Minibinder design against an Actinomycetes 3-hydroxyacyl-CoA dehydrogenase NAD-binding domain-containing protein

Target sequence, possibly a single domain: MKVSVIGCGYLGAVHAAAMASLGHEVVGVDVDEAKISALREGRPPFFEPGLADLLLEAQDKGSLDFTTDIADAADARVHFVCVG

Starting binder, 94 residues: SKSLVIKAEDGTLFIFLNGEISISVLKKFGIEDFTILAEEGDEIKEYPMSLDATEYEQRIDEEKDTKFIRIKLADGSIKEYEIPLPKPPDIFLN

Here is the predicted structure of the unmutated complex.
């Protein structure tokens, strides 16, 4: 099913990769354009072994998309909120 | 920290992974009325809520493993709720 992750810091990015690995269609949302660009390139701005490869694989398969536009998450059935 | 789960009127779920409701996120999705879902024993209990509040306060009581919510309504009245913080039940993820 389609799910969103609102807030793509460390917890959000790891959670998004995990949900995509379980076969969900995932949209990750964050207002920080630099963070979204880095995540799209598989270069998370924090250290987590293996995360970069998971992010790239999920995006290549179309299971994960990162965006700065929360409207792209409007049709998700479940929203995981990871904002502090 | 335990997750907090809410259900919007259209059945869409919001799972707050830090256990705190983000009013700003709910407003961005146009959510005005919602239900907090809490696992208590073998049951899912529902706590209907409204964003018709002028003030919204929340805090976690880590000793009791509960969430305290205080709402000030437009007429000046105060509502307070104490809600057990559930683990996300498997039924929301399957």
């Amino acid at each position: 099913m389609k799910v969103s992750v609102i807030g793509c810091g460390y917890l959000g990015a790891v959670h998004a990769a995990a949900m995509a690995s379980l076969g969900h269609e995932v949209v990750g949302v964050d207002v920080d354009e630099a963070k979204i660009s880095a995540l799209r390139e598989g270069r998370p701005p924090f250290f987590e072994p293996g995360l970069a490869d998971l992010l790239l694989e999920a995006q290549d398969k179309g299971s994960l998309d990162f965006t700065t536009d929360i409207a792209d998450a409007a049709d998700a059935r479940v929203h995981f909120v990871c904002v502090g | 920290s335990k997750s907090l789960v809410i259900k919007a009127e259209d059945g869409t779920l919001f799972i707050f992974l830090n256990g705190e409701i983000s009013i700003s996120v709910l407003k961005k999705f146009g959510i005005e009325d919602f239900t907090i879902l809490a696992e208590e024993g073998d049951e899912i209990k529902e706590y209907p809520m409204s964003l018709d509040a002028t003030e919204y306060e929340q805090r976690i009581d880590e000793e009791k493993d509960t969430k305290f919510i205080r709402i000030k309504l437009a007429d000046g009245s105060i509502k307070e709720y104490e809600i057990p913080l559930p683990k996300p039940p498997d039924i929301f993820l399957n």

The site centred on the target strand from Val78 to Val81. The binder's second strand paired with it, binder Leu13, Ile15 and Leu17 making backbone hydrogen bonds to target Arg77, His79 and Val81. From the binder's first helix, Phe29 rested against target Ile6, Ile70, Ala73 and His79.

All structures and outcomes here are model predictions, unverified by experiment. Each variant was built on the current lead, initially the starting binder, and compared with it.

The predicted verdict on F14L, F16V and S22I was greatly reduced binding. The smaller binder residues Leu14 and Val16 still touched target His79 and Val81, and Ile22 settled against target Val83. However, binder Leu13, Leu17 and Val25 lost packing on target Val78, His15 and Val81 respectively, suggesting a generally looser fit.

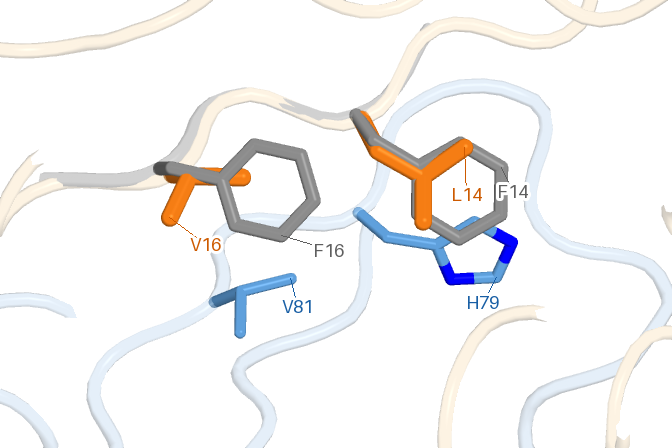
F14L and F16V beside target His79 and Val81, with old side chains gray, new ones orange and target residues blue. Throughout, dashed lines are the polar contacts of just the one model drawn; the discussion ignores those that don't recur across predictions.

With L13E, F14K and L17V in place, the binder was expected to bind much worse. Its backbone hydrogen bonds survived, but the pose shifted. Binder Glu13 lost leucine's contact with target Val78, and Val17 kept packing on target Cys82 but not Leu11, His15 or Phe80. Strand pairing apparently needed support from nonpolar side chains.

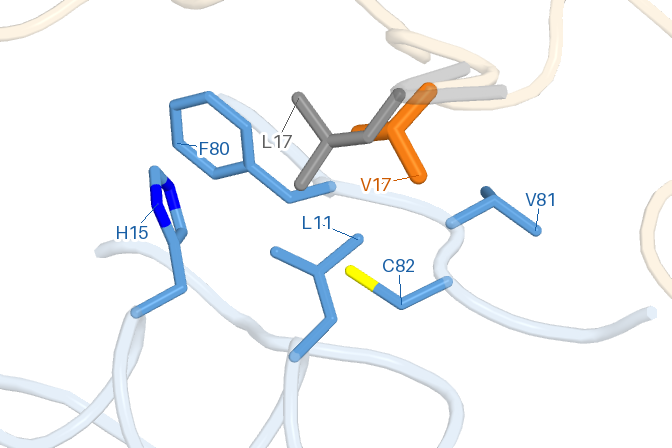
L17V with target Leu11, His15, Phe80, Val81 and Cys82.

N18K, T54V, K67L and P86N strengthened predicted binding. Binder Asn18 had hydrogen-bonded to the backbone of target Val83, whereas Lys18 lay against target Leu11 and Cys82, probably using the hydrocarbon part of its side chain. The other replacements made no stable target contact, though their contribution could not be excluded. This variant became the current lead, with binder Leu17 no longer packing on target Leu11.

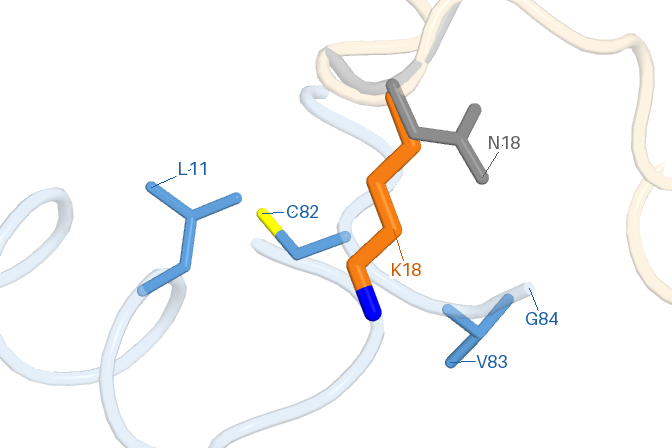
N18K with target Leu11, Cys82, Val83 and Gly84.

For F14W, L17K and F29I, the computed verdict was a large loss of binding. Binder Trp14 stayed on target His79, but Lys17 gave up leucine's packing and its backbone bond to target Val81, while Ile29 had no lasting target contact. The binder moved, plausibly because both its strand end and its helix had lost their hold.

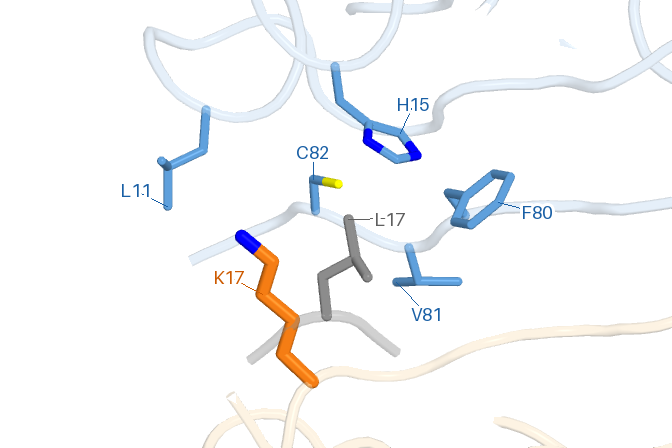
L17K with target Leu11, His15, Phe80, Val81 and Cys82.

Carrying I15L, F16M and F29R, the binder was predicted to bind worse. Binder Leu15 lost target Val78, while Met16 stayed on target Val81. Arg29 kept target Ile70 and hydrogen-bonded to target His79 and the Ala74 backbone, but left Ile6 and Ala73. The new polar bonds may have been poor compensation for the lost nonpolar packing.

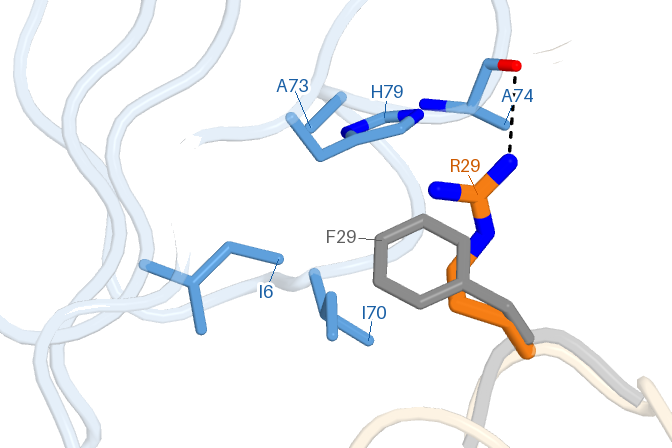
F29R with target Ile6, Ile70, Ala73, Ala74 and His79.

F14I, F16K, L17V and F92T sharply weakened modelled binding. Binder Lys16 added a hydrogen bond to the target Val83 backbone, but the shorter Val17 traded target His15 and Phe80 for Leu11, and Lys18 lost its packing. Thr92 also dropped the contacts that binder Phe92 had made with target Met1 and His24.

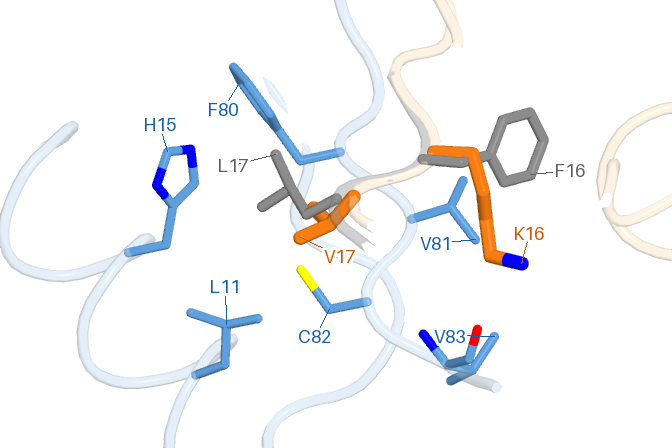
L17V and F16K with target Leu11, His15 and Phe80 through Val83.

The predicted verdict on S22V, F29E and F92M was far poorer binding. The model could not place this binder reliably, so its contacts were unknown. Glu29 would have brought a negative charge to the largely nonpolar patch around target Ile6 and Ile70, one possible cause.

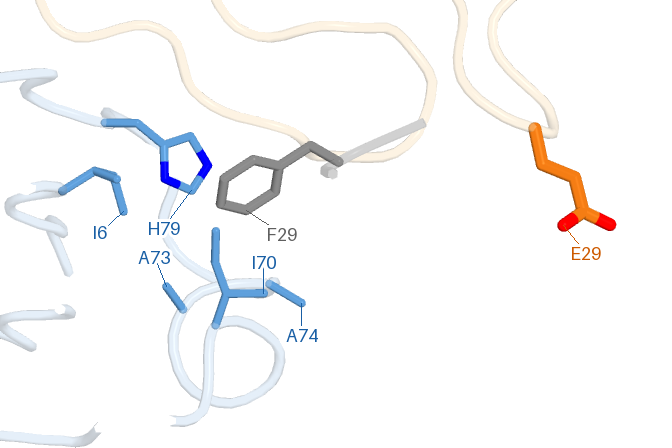
F29E laid onto the earlier design's pose, with target Ile6, Ile70, Ala73, Ala74 and His79.

With F14K, F16H and F92M, the binder was expected to bind much less well. No dependable pose emerged. The variant had removed the phenylalanines that met target His79, Val81, Met1 and His24, and putting polar side chains on the pairing strand may have stripped away useful hydrophobic cover.

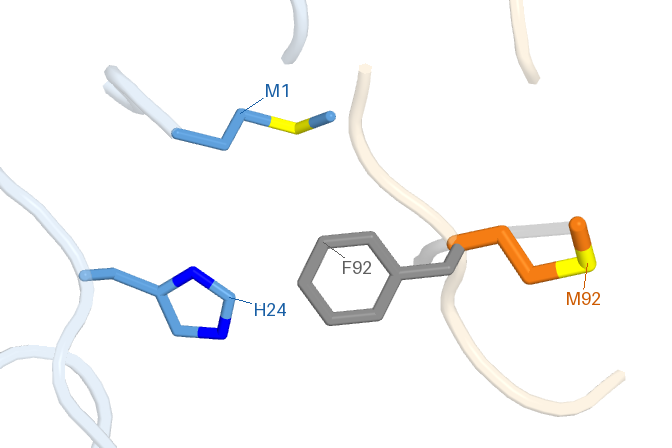
F92M laid onto the earlier design's pose, with target Met1 and His24.

F14R, F29L and F92W greatly weakened predicted binding. The binder's position was again uncertain. Binder Phe14 and Phe29 had both leaned on target His79, so losing both rings may have mattered, although the bulkier Trp92 could also have interfered.

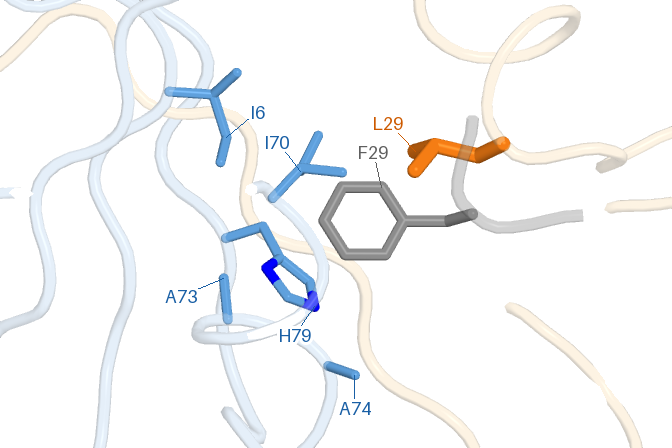
F29L laid onto the earlier design's pose, with target Ile6, Ile70, Ala73, Ala74 and His79.

The computed verdict on K18I, S22Y, V25I and I91V was strongly reduced binding. The binder took a different pose, with Tyr22 on target Met19 and Ile25 on target Ala18 instead of Val81. Binder Ile18 and Val91 had no persistent partner. The larger side chains at 22 and 25 may have fitted the original arrangement poorly when combined.

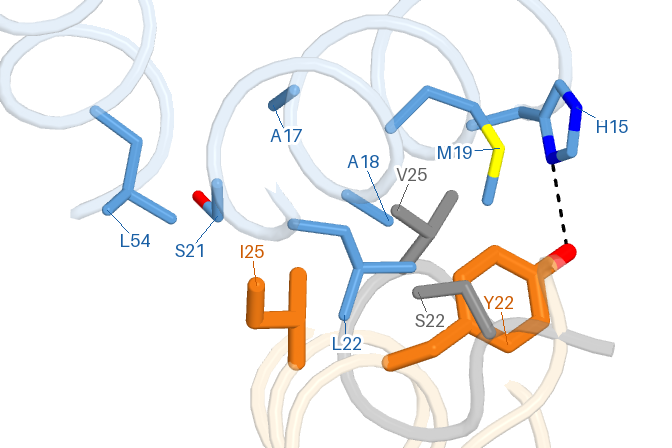
V25I and S22Y, with the old binder laid onto the new pose, near target His15, Ala18 and Met19.

With L17N, V25F, F29L and I91H in place, the binder was predicted to bind far worse. No trustworthy pose was available to explain this. Binder Asn17 offered a polar amide where leucine had met target His15, Phe80 and Cys82, and Phe25 might have crowded target Val81.

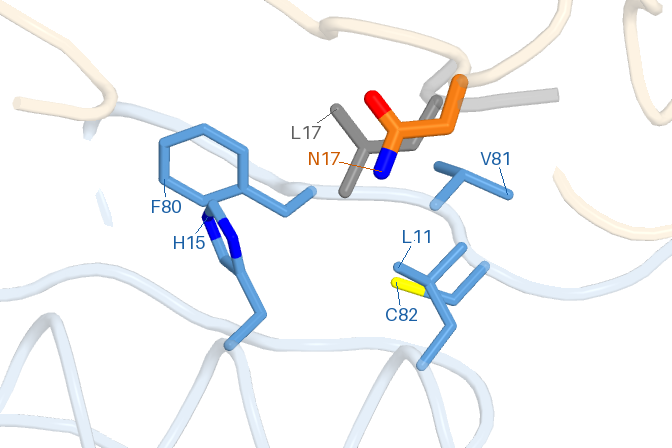
L17N laid onto the earlier design's pose, with target Leu11, His15 and Phe80 through Cys82.

A53I, P88D and P89A strengthened modelled binding. Binder positions 53 and 88 lay in loops and 89 in the second helix, and none held a stable target contact before or after. The contacts did not explain the gain, though an effect on the binder's own conformation was possible. All three were carried forward in the new current lead.

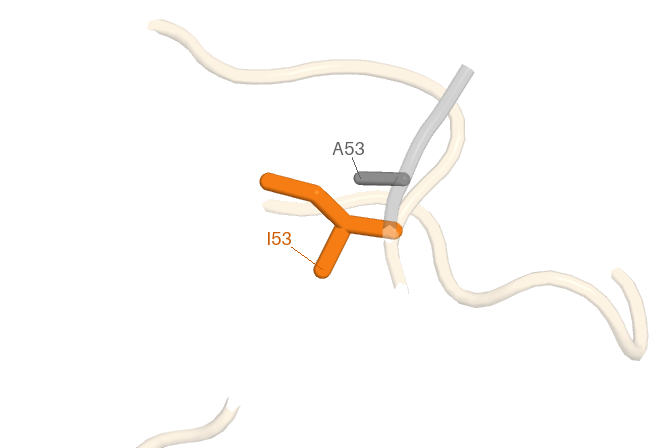
A53I, with no target residue close enough to be drawn.

The predicted verdict on F14L, L17K, K18L and F29L was a severe drop in binding. The interface rearranged: binder Leu14 moved to target Phe80, Lys17 bonded to the target Ala74 backbone, and Leu29 landed on target His24 and Phe80. Binder Leu18 lacked a steady partner. As before, changing Leu17 and Phe29 together coincided with loss of the original placement.

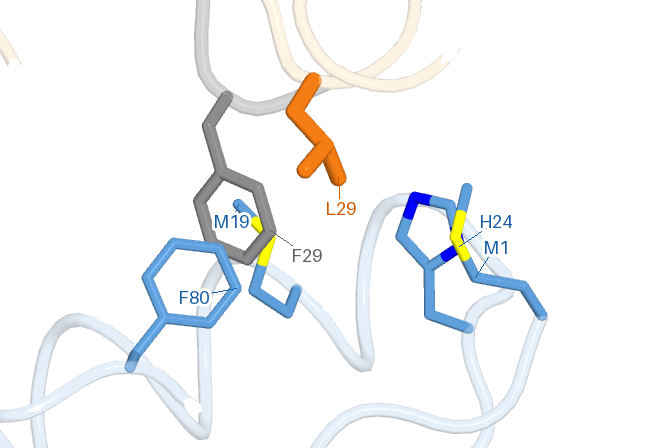
F29L, with the old binder laid onto the new pose, near target Met1, Met19, His24 and Phe80.

Given F16H, L17Y and K18I, the binder was expected to bind worse. Binder His16 stayed on target Val81. Tyr17 still reached target His15 and Phe80 but lost Cys82 and the backbone bond to Val81, while Ile18 moved from target Leu11 and Cys82 to Val83. A ring at 17 seemingly preserved some packing at the expense of strand pairing.

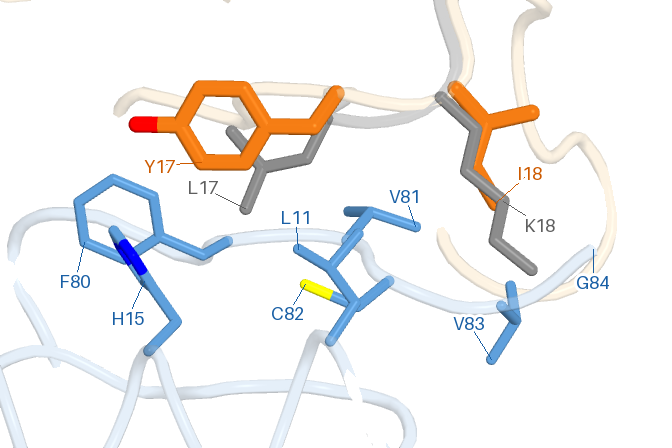
L17Y and K18I with target Leu11, His15 and Phe80 through Gly84.

F14L, L17Q and S22Q weakened predicted binding. Binder Gln17 kept the backbone bond and packed on target Val81 and Cys82, but no longer on His15 or Phe80. Gln22 spread across target Val81, Val83 and Gly84, and Lys18 exchanged target Cys82 for Gly84. These contacts at the strand's end apparently did not make up for the losses.

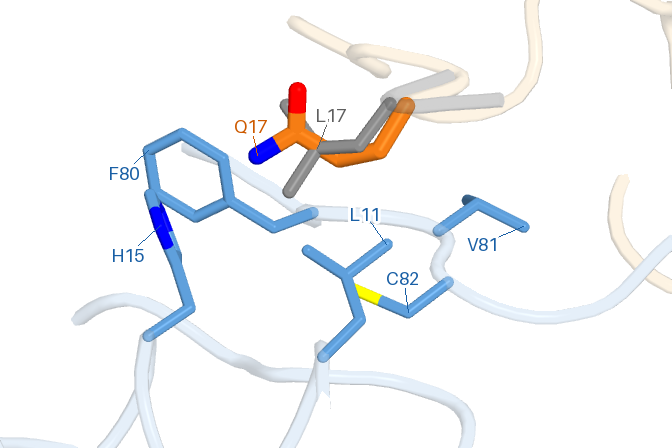
L17Q with target Leu11, His15, Phe80, Val81 and Cys82.

For T12S, F14Y, F16P and F29M, the computed verdict was much weaker binding. Binder Ser12 and Pro16 only grazed target Arg77 and Val81, their predecessors' packing partners, and proline generally suits a strand poorly. Met29 retained target Ile70 and Ala73 but lost Ile6 and His79, and binder Lys28 also left target Ile70.

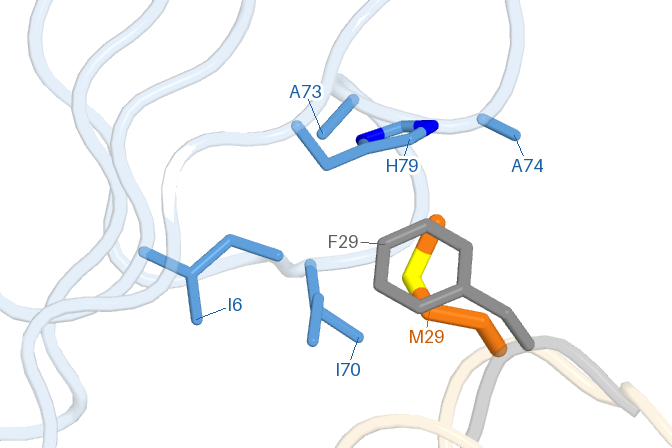
F29M with target Ile6, Ile70, Ala73, Ala74 and His79.

With L13S, I15Y, F29L and L93W, the binder was predicted to bind less well. Binder Tyr15 preserved isoleucine's contacts, and Trp93 extended from target Val78 and Phe80 to Met1, Met19 and His24. However, Ser13 lost target Val78, and Leu29 gained target Ala74 while losing Ile6 and Ala73. Those losses may have outweighed any benefit from tryptophan.

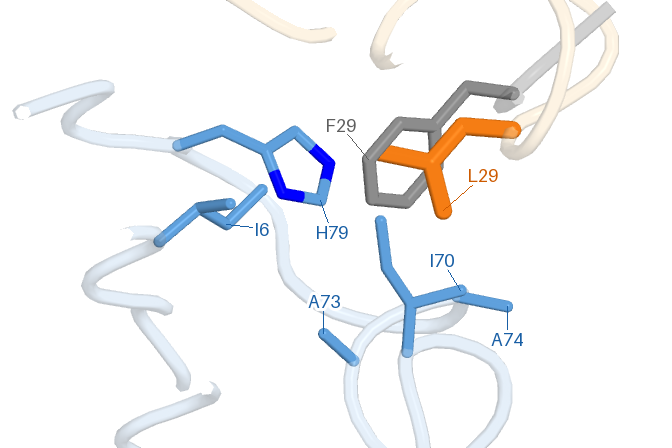
F29L with target Ile6, Ile70, Ala73, Ala74 and His79.

L17P, K18N, V25I and L67S greatly weakened modelled binding. Binder Pro17, which has no backbone NH to donate, lost the hydrogen bond to target Val81 along with leucine's packing. Asn18 merely brushed target Val83, while Ile25 stayed on target Val81. The loosened strand end was the likeliest explanation.

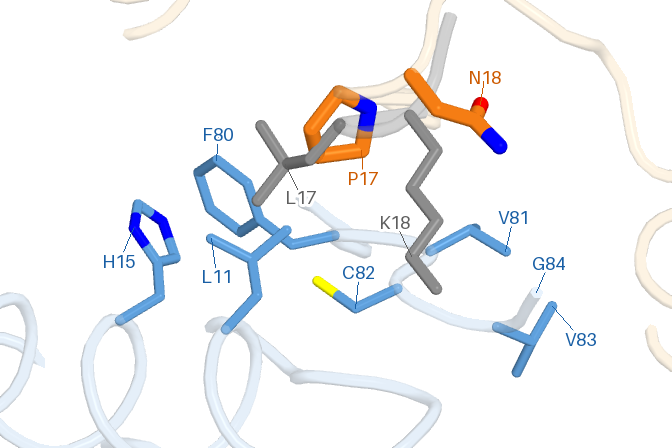
L17P and K18N with target Leu11, His15 and Phe80 through Gly84.

The predicted verdict on L17T, K18Y, S22D and L93E was greatly reduced binding. Binder Thr17 added a hydrogen bond to the target Val81 backbone, and Tyr18 covered target Leu11, Cys82, Val83 and Gly84. Yet Thr17 lost target His15 and Phe80, and Glu93 lost target Val78 and Phe80. Uncovering the Phe80 face from both positions probably cost more than was gained.

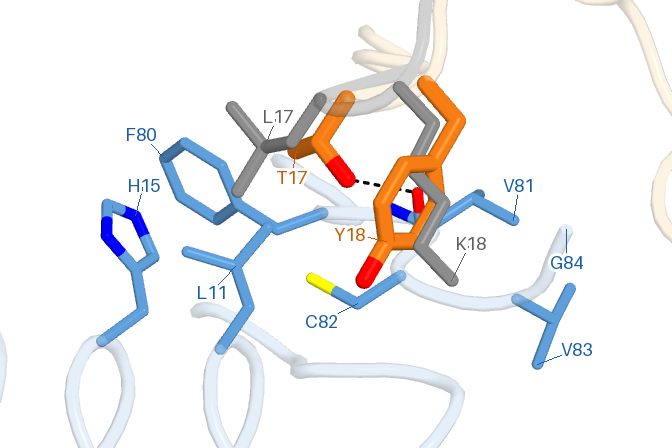
K18Y and L17T with target Leu11, His15 and Phe80 through Gly84.

The best design overall carried N18K, A53I, T54V, K67L, P86N, P88D and P89A. It was predicted to bind far better than the starting binder, with a confidently modelled interface.

Final sequence: SKSLVIKAEDGTLFIFLKGEISISVLKKFGIEDFTILAEEGDEIKEYPMSLDIVEYEQRIDEEKDTLFIRIKLADGSIKEYEIPLNKDADIFLN

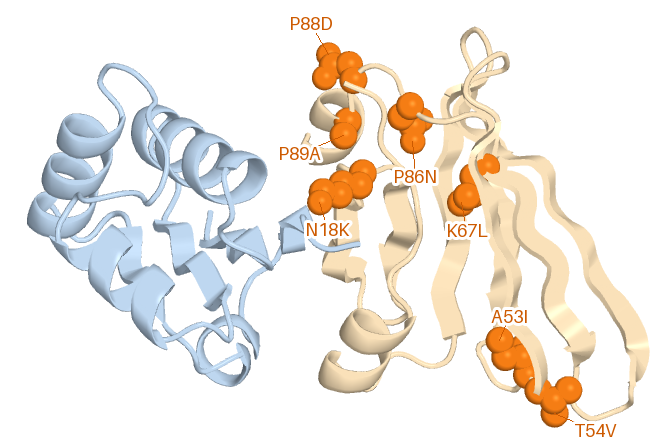
The final complex, with the target pale blue, the binder pale orange and side chains differing from the start as orange spheres.

The predictions favored a binder strand hydrogen-bonded to target Arg77, His79 and Val81, with hydrophobic side chains on both faces. On one face, binder Leu13, Ile15, Leu17 and Leu93 covered target Val78 and Phe80, with Leu17 also reaching His15 and Cys82. On the other, binder Phe14, Phe16 and Val25 covered target His79 and Val81, while Phe29 spanned target Ile6, Ile70, Ala73 and His79. Binder Thr12 and Lys28 flanked these on target Arg77 and Ile70, and the long side chain of Lys18 lay on target Leu11 and Cys82.

Because replacements always came in groups, no single preference was isolated. Still, every variant that altered binder Phe14, Phe16, Leu17 or Phe29 was predicted to bind worse. The predictions favored keeping leucine at 17 and those aromatic rings, and avoiding proline along the paired segment, charged or small polar residues on the hydrophobic faces, and trades of nonpolar packing for extra hydrogen bonds.